Engineer: The target is a bacterial pyridoxamine 5'-phosphate oxidase family protein.

Target sequence: MDASGPWSAERIRAHLEETVVPLRLAVLSASGHPRVVSLWYLLDEGALWCATAGTSRVARWLEREPRCGFEVARDEPPYRGVRGAGMARLGKARGEEILCRLLDRYLGSRETPLARWLLSRASQEVAIRIEPERLTSWDFSRRMRNERAALRRGSGGSNESPPPRPGRPRGGG

Starting minibinder: QEEFSEEEIQELTAEQKRFLIAFLAAYLDGNSDSDDEESKKENREIKEAFEMIQQALEQMEQEQ

Here is the predicted structure of the unmutated complex.
């Protein structure tokens, strides 16, 4: 597994463990046209695990073409994330297990009436195991953190911090 | 047969509602091509749940 960008492999893993947002998954449809879907995910055994109905389009697309891309990033500051590419494998043996763990992760419990309702549809659930082959981190939080610190220190006098310079010196500032 | 209530939906956080909207939207997009009656029934039930959650989220955001 190849990694690029500012984060170590350990920091990438921490991001994927801690960031509870839907994973954006890029797949090829039956016609070959790229599609993007959002799936709940968890990291385990070095892989990203999702669950879906075995009869779903995404399951059928990945059975035909297991190469996929993905990104995990929040849509709010600080702007940072992990994107990647890898290979998907589907299996029924762990479908309900993965769905239960996703219910805990995203809803906080697998035992509520809603969680049980979702599980009652899981007889055809498959696990999607995405084995990453490339991971790229991207991180603008240093820039965003500096702006937040500046705003906090100067809260009484609004200082609209100038954007970081685009590589040329400022004339007297 | 499992059931959930509108009250349970209302008690979810806005973030949890958004997670469910994304989860159920993927099902609706993925299941729209099926012709069998079981899949059609599931799709209707998922659509009803999706609409209930979406309405609850809109109401919460309007009240803020």
């Amino acid at each position: 597994m190849d990694a690029s960008g500012p984060w170590s492999a350990e920091r990438i893993r921490a991001h994927l463990e801690e960031t509870v947002v839907p994973l954006r998954l890029a797949v090829l449809s039956a016609s070959g046209h790229p599609r993007v879907v959002s799936l709940w995910y968890l990291l385990d055994e070095g892989a990203l695990w999702c669950a879906t109905a075995g009869t779903s389009r995404v399951a059928r697309w990945l059975e035909r073409e297991p190469r996929c891309g993905f990104e995990v990033a929040r849509d709010e500051p600080p702007y940072r994330g992990v994107r990647g590419a890898g290979m998907a494998r589907l299996g029924k043996a762990r479908g309900e297990e993965i769905l239960c763990r996703l219910l805990d992760r995203y809803l906080g419990s697998r035992e509520t009436p809603l969680a049980r309702w979702l599980l009652s549809r899981a007889s055809q659930e498959v696990a999607i195991r995405i084995e990453p082959e490339r991971l790229t981190s991207w991180d603008f939080s240093r820039r965003m953190r500096n702006e937040r610190a500046a705003l906090r220190r100067g809260s009484g006098g609004s200082n609209e911090s100038p954007p970081p310079r685009p590589g040329r010196p400022r004339g007297g500032g | 047969q499992e059931e959930f209530s509108e009250e349970e939906i209302q008690e979810l956080t806005a973030e949890q509602k958004r997670f469910l909207i994304a989860f159920l939207a993927a099902y609706l997009d993925g299941n729209s091509d099926s012709d069998d009656e079981e899949s059609k029934k599931e799709n209707r039930e998922i659509k009803e749940a999706f609409e209930m959650i979406q309405q609850a989220l809109e109401q919460m955001e309007q009240e803020q």

Analyst: All structures and binding effects here are computed predictions rather than laboratory measurements.

Engineer: How does the binder with p.Glu2Phe, p.Phe19Met and p.Leu20Met compare in affinity with the starting template?

Analyst: Its predicted affinity falls far short. Phe2 keeps target Trp117 but loses Arg116 and Ser120. Both methionines lose target Trp40, Met19 also leaves Val21 and Pro22, and the binder shifts. No single edit can take the blame.

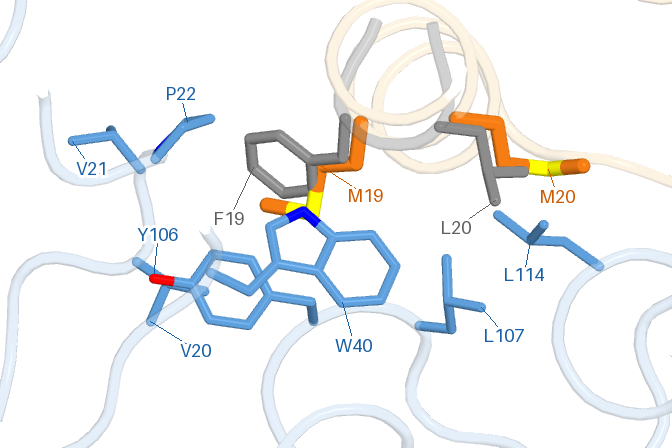
Edits p.Phe19Met and p.Leu20Met, old side chains gray and new orange, with target residues including Trp40, Tyr106 and Leu107 in blue. Dashes in these pictures mark polar contacts in a single prediction; the discussion ignores those that don't recur across predictions.

Engineer: Does p.Glu2Phe alone improve binding?

Analyst: No, it makes predicted binding much worse, with no reliable placement of the binder. Its loop residue Glu2 lies against target Arg116, Trp117 and Ser120, a partly charged, polar patch that probably suits an acid better than a hydrophobic ring.

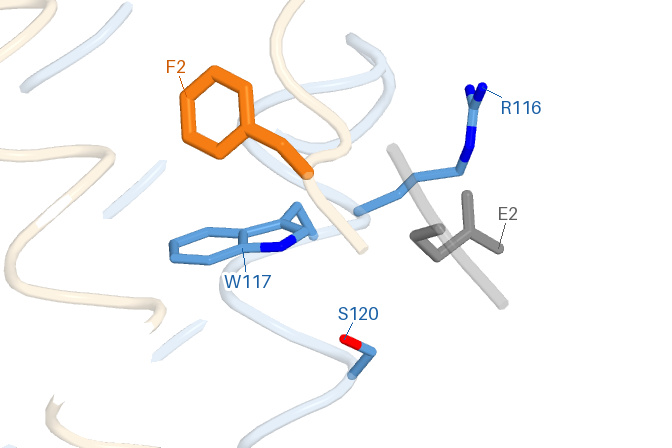
Edit p.Glu2Phe overlaid on the template's pose, near target Arg116, Trp117 and Ser120.

Engineer: Weaker or stronger: the binder with p.Phe19Glu, p.Glu45Lys and p.Ala49Gln?

Analyst: Much weaker in the prediction, which finds no convincing complex. Glu19 would bring charge to the hydrophobic patch around target Trp40, Lys45 could repel target Arg121, and Gln49 might crowd target Trp117.

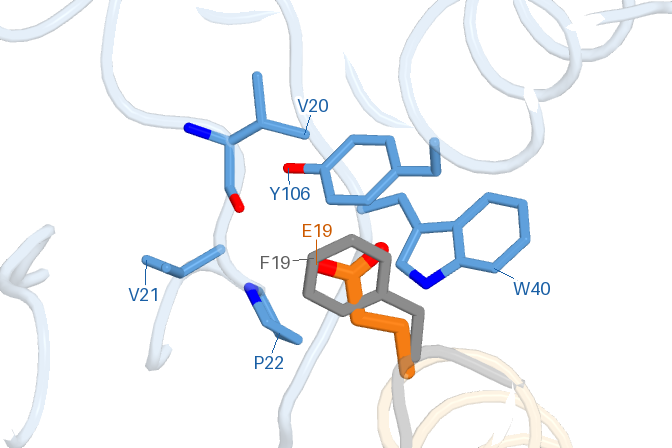
Edit p.Phe19Glu overlaid on the template's pose, near target Val20, Trp40 and Tyr106.

Engineer: Should I expect p.Glu8Asp to leave binding intact, or change it?

Analyst: Expect a change for the better, so this variant becomes the template. In the binder's first helix, Glu8 hydrogen-bonds to target Thr112 and the Leu114 backbone, whereas the shorter Asp8 keeps only the packing against Pro113. Binder Glu45 and Ile46 gain packing against target Arg121 and Trp117, but other packing disappears, so the contacts don't readily explain the gain.

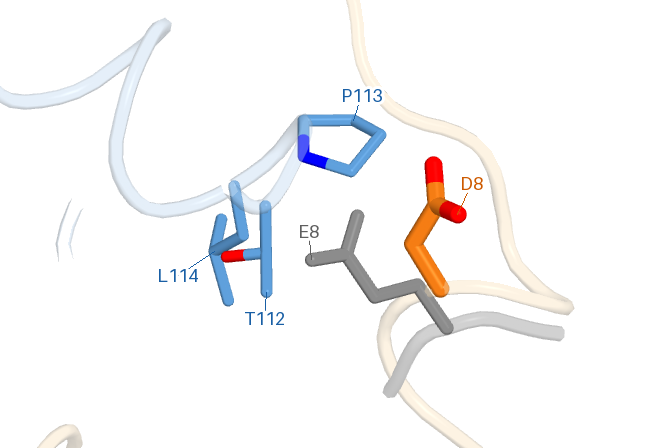
Edit p.Glu8Asp beside target Thr112, Pro113 and Leu114.

Engineer: Is binding worse or better with p.Leu12Lys, p.Gln16Phe, p.Phe19Met and p.Glu45His?

Analyst: Far worse, as modelled, and the binder's position is uncertain. Phe16 cannot make glutamine's hydrogen bond to the target's Leu107 backbone, Met19 offers target Trp40 no ring, and His45 removes the acid paired with target Arg121. Any of these could contribute.

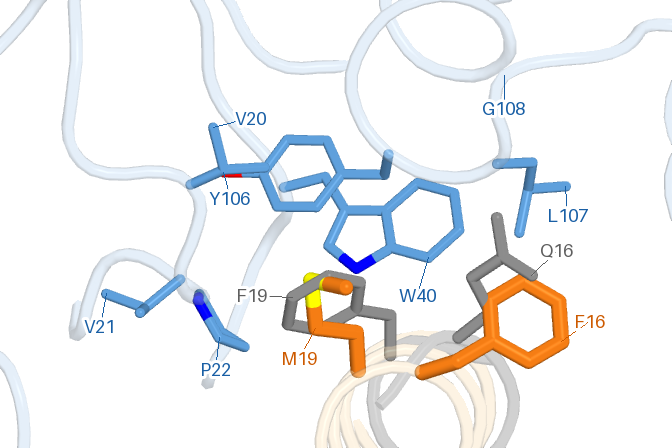
Edits p.Phe19Met and p.Gln16Phe near target Trp40, Tyr106 and Leu107.

Engineer: Can you tell me whether p.Leu12Tyr, p.Phe19His and p.Glu38Asp improve or worsen binding?

Analyst: Together they improve predicted binding, and all three enter the template. Binder Leu12 only grazes target Leu114, while Tyr12 reaches from its loop to pack against Leu107 and Leu114 and hydrogen-bond to Thr112. In the second helix, His19 keeps a ring against target Trp40 and Tyr106 and adds a hydrogen bond to the Val20 backbone. Binder position 38 makes no lasting contact either way, so the rings are the likelier contributors.

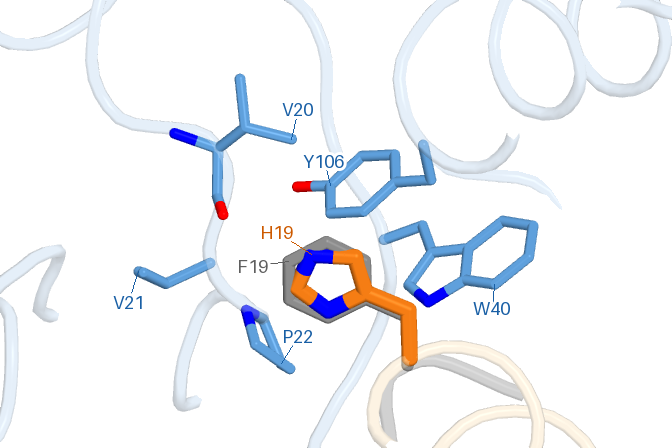
Edit p.Phe19His beside target Val20, Trp40 and Tyr106.

Engineer: How does the p.Asp29Glu variant compare with the template in affinity?

Analyst: Its computed affinity matches closely, and the template keeps Asp29. The salt bridge to target Arg57 goes, but the binder's backbone still hydrogen-bonds to that residue, suggesting the bridge is dispensable.

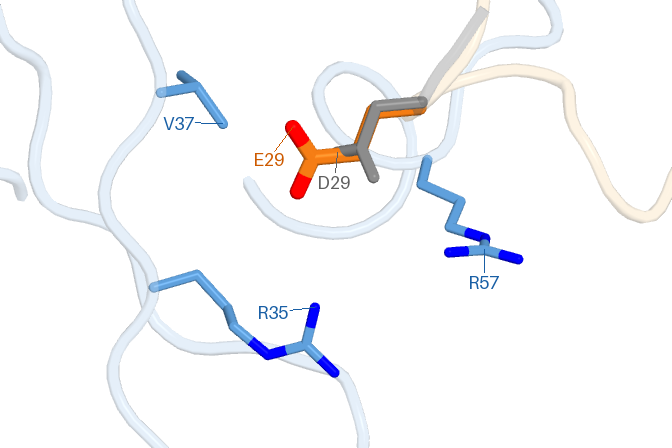
Edit p.Asp29Glu near target Arg35, Val37 and Arg57.

Engineer: Does combining p.Phe4Val, p.Gln16Val, p.Tyr27Phe and p.Ser32Trp improve binding?

Analyst: No, predicted binding is much worse, with no dependable bound arrangement. Val4 is probably too small to span target Pro113, Leu114 and Trp117 as phenylalanine does, and the Val16 side chain cannot hydrogen-bond to target Leu107. Binder positions 27 and 32 have little contact to lose, though their edits may also matter.

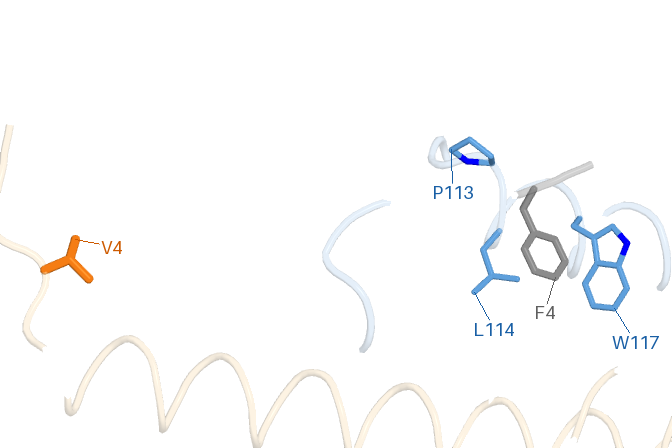
Edit p.Phe4Val overlaid on the template's pose, near target Pro113, Leu114 and Trp117.

Engineer: Weaker or stronger: the variant with p.His19Asp, p.Leu20Ile, p.Leu24Phe and p.Ile53Val?

Analyst: Far weaker, by prediction. Asp19 loses histidine's packing against target Trp40 and Tyr106 and its hydrogen bonds, and the binder moves. The other three positions keep similar contacts, which makes the swap of a ring for a small acid the main suspect.

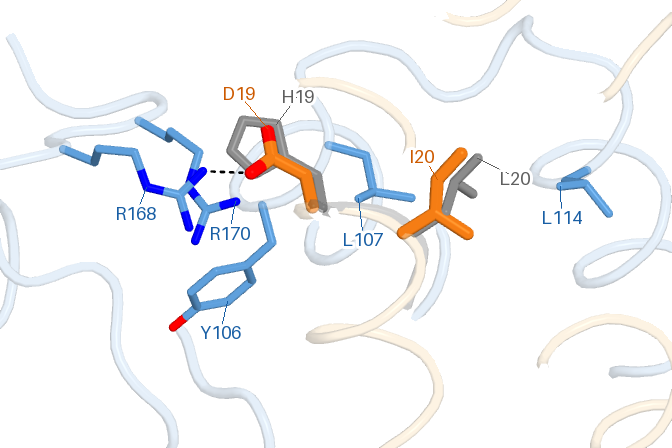
Edits p.His19Asp and p.Leu20Ile near target Tyr106, Leu107 and Leu114, with the template overlaid on the new pose.

Engineer: Should I expect p.Gly30Gln, p.Asn31Met and p.Glu45Ile to leave binding intact?

Analyst: Expect a large change for the worse. Gln30 gains contact with target Val58, and Met31 with target Ala53, Thr55 and Ser56. However, Ile45 in the third helix trades the salt bridge to target Arg121 for packing against Trp117, and binder Glu2 loses target Arg116 and Trp117. Those losses may outweigh the added packing.

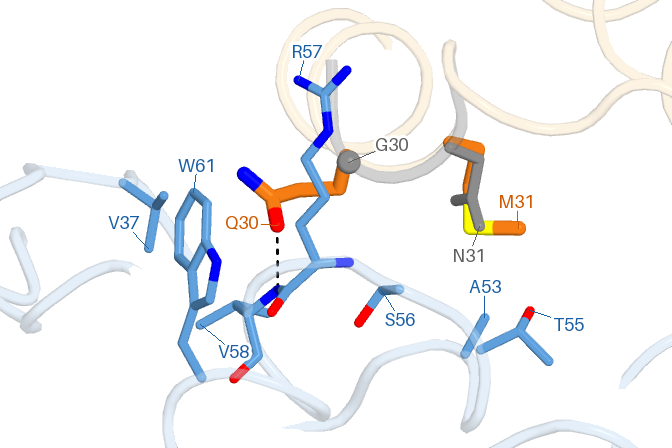
Edits p.Gly30Gln and p.Asn31Met near target Thr55, Ser56, Arg57 and Val58.

Engineer: Is binding worse or better with p.Phe23Tyr, p.Asn31Met, p.Glu42Ala and p.Ile46Met?

Analyst: Neither; it is predicted to be about the same, so the template stays. Tyr23 adds target Leu118, and Met46 adds target Leu118 and Arg121. Binder positions 42 and 29 lose their salt bridges to target Arg121 and Arg57, perhaps cancelling that gain.

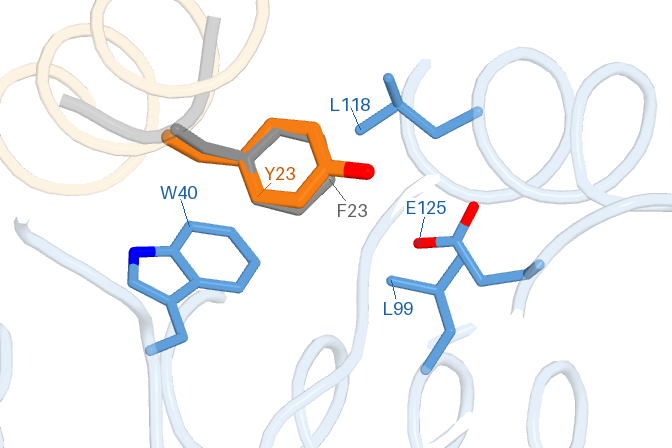
Edit p.Phe23Tyr among target Trp40, Leu99, Leu118 and Glu125.

Engineer: Can you tell me whether p.Tyr12Trp improves or worsens binding?

Analyst: It greatly worsens modelled binding, leaving no trustworthy docked structure. Binder Tyr12 fits against target Leu107 and Leu114 while hydrogen-bonding to Thr112. Tryptophan is bulkier and lacks the hydroxyl, so it probably cannot reproduce that fit.

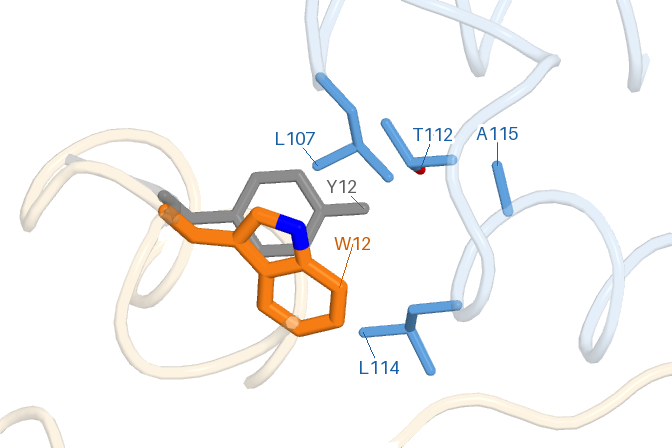
Edit p.Tyr12Trp overlaid on the template's pose, near target Leu107, Thr112 and Leu114.

Engineer: How does affinity with p.Phe4Tyr, p.Ala22Leu, p.Ser32Asp and p.Glu42Asp compare with the template's?

Analyst: It is predicted to fall far short. The binder shifts, Tyr4 leaves target Pro113, Leu114 and Trp117, and the shorter Asp42 loses target Arg121. Leu22 gains target Pro22 and Asp32 pairs with target Arg57, but binder Asp29 and Gly30 let go of that arginine. The added hydroxyl on Tyr4 may suit its hydrophobic site poorly, though no variant isolates it.

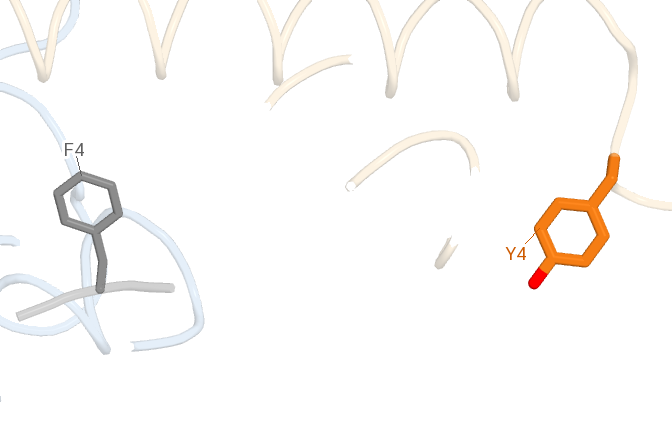
Edit p.Phe4Tyr, with the template overlaid on the new pose.

Engineer: Do p.Ala22Val, p.Phe23Tyr and p.Ile53Ala improve binding?

Analyst: No, they are roughly neutral in the prediction and are not kept. Val22 rests against target Pro22 and Ser38, and Tyr23 adds target Leu118 and a hydrogen bond to Glu125. Ala53 gives up only a marginal contact, but binder Gly30 and Asp33 lose their links to target Arg57, possibly offsetting the gains.

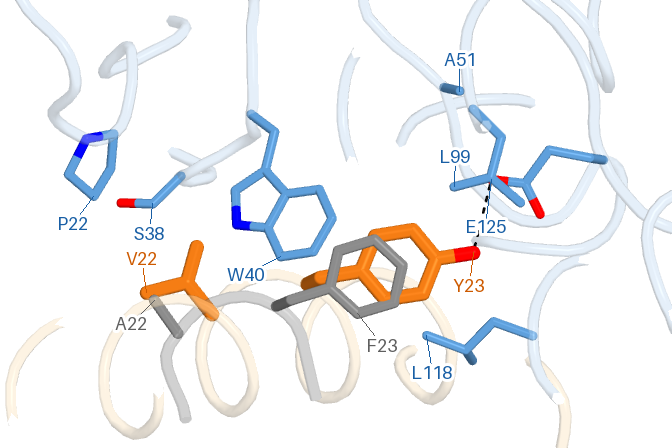
Edits p.Phe23Tyr and p.Ala22Val near target Pro22, Ser38, Trp40 and Glu125.

Engineer: Weaker or stronger: the binder with p.Glu2Asp, p.Asp8Glu, p.Ala22Leu and p.Asp29Glu?

Analyst: Much weaker, as computed. Asp2 keeps the charge but loses target Arg116, Trp117 and Ser120, suggesting that reach matters too. Glu8 regains its hydrogen bonds to target Thr112 and Leu114, yet undoes a favorable edit. Leu22 adds target Pro22, and Glu29 drops its salt bridge to target Arg57, a neutral change on its own.

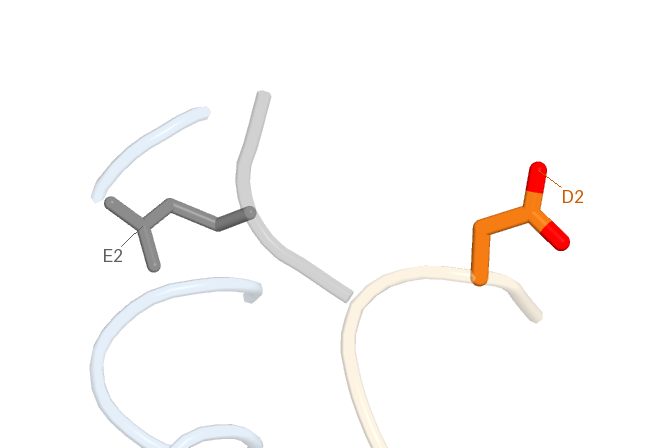
Edit p.Glu2Asp, with the template overlaid on the new pose.

Engineer: Should I expect p.Glu3Leu, p.Asp29Glu, p.Asp33Asn and p.Glu45Lys to change binding?

Analyst: Expect it to become far worse. Leu3 reaches target Trp117, while binder Glu2 loses both that residue and Arg116. Glu29 switches from target Arg57 to Arg35, Asn33 replaces its salt bridge to Arg57 with a hydrogen bond and packing, and Lys45 loses target Arg121. The lost charge pairs are a plausible cause.

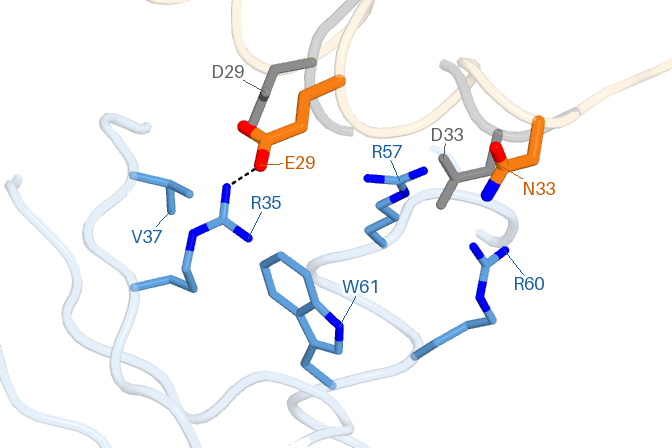
Edits p.Asp29Glu and p.Asp33Asn near target Arg35, Arg57 and Arg60.

Engineer: Is binding worse or better with p.Phe23Tyr, p.Leu24Phe, p.Asp29Glu and p.Gly30Gln?

Analyst: Better, by prediction, and all four second-helix edits join the template. Tyr23 keeps target Trp40 and exchanges Leu99 for Leu118. Where Leu24 only brushes target Leu118, the larger Phe24 lies against it and Trp117. Glu29 moves its salt bridge to target Arg35, and Gln30 packs against target Val58 and hydrogen-bonds to its backbone, while both keep their backbone bonds to Arg57. Each edit also appears in a neutral or losing variant, so the credit belongs to the combination.

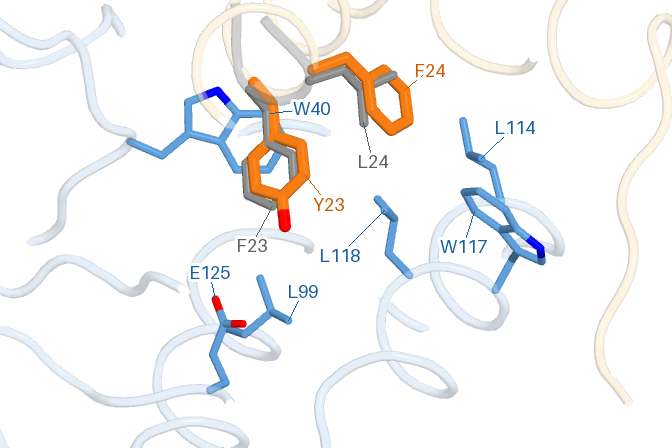
Edits p.Phe23Tyr and p.Leu24Phe near target Trp40, Trp117 and Leu118.

Engineer: Can you tell me whether p.Glu2Met, p.Tyr23Lys, p.Ala26Gly and p.Glu63Ala improve or worsen binding?

Analyst: They worsen predicted binding and are not kept. Met2 retains only target Trp117, losing the Arg116 salt bridge, and Lys23 keeps target Trp40 but loses Leu118. Gly26 may loosen the binder's helix, while its position 63 has no stable contact either way.

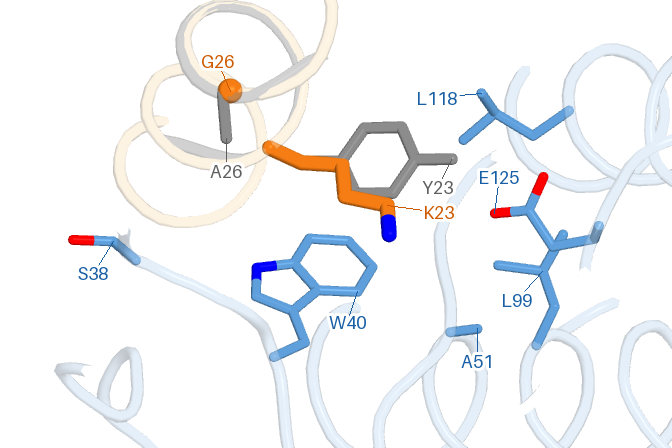
Edits p.Tyr23Lys and p.Ala26Gly near target Ser38, Trp40 and Leu118.

Engineer: Which design is best overall?

Analyst: The current template, with a confidently modelled interface and far better predicted binding than the start. It carries p.Glu8Asp, p.Leu12Tyr, p.Phe19His, p.Phe23Tyr, p.Leu24Phe, p.Asp29Glu, p.Gly30Gln and p.Glu38Asp.

Final sequence: QEEFSEEDIQEYTAEQKRHLIAYFAAYLEQNSDSDDEDSKKENREIKEAFEMIQQALEQMEQEQ

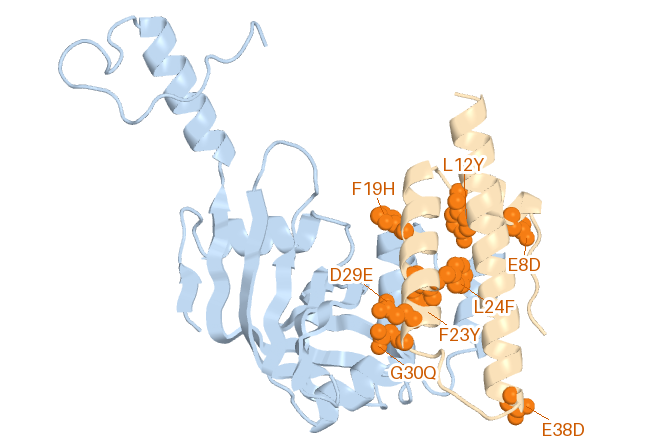
The final complex, target pale blue and binder pale orange, with side chains that differ from the start as orange spheres.

Engineer: What does this target want from a binder?

Analyst: The predictions favor well-fitted rings on its hydrophobic surface. Binder Phe4 and Phe24 meet target Trp117, Tyr12 covers target Leu107 and Leu114, and His19 and Tyr23 meet target Trp40, with phenylalanine also serving at 23. Binder Leu20 adds packing, while Gln16 and Gln30 hydrogen-bond to the target's backbone.

Around that surface, they favor acids facing arginines: binder Glu2 with target Arg116, Glu29 with Arg35, Asp33 with Arg57 and Arg60, and Glu45 with Arg121. Aspartate is preferred to glutamate at binder position 8, whereas either serves at 29.

Single edits argue against phenylalanine at binder position 2 and tryptophan at 12. Combined edits argue, less directly, against shortening Glu2, replacing Phe4, Gln16 or Glu45, or removing the rings at 19 and 23. Added contacts look most useful when the binder's existing hold on target Arg116, Trp117 and Arg121 survives.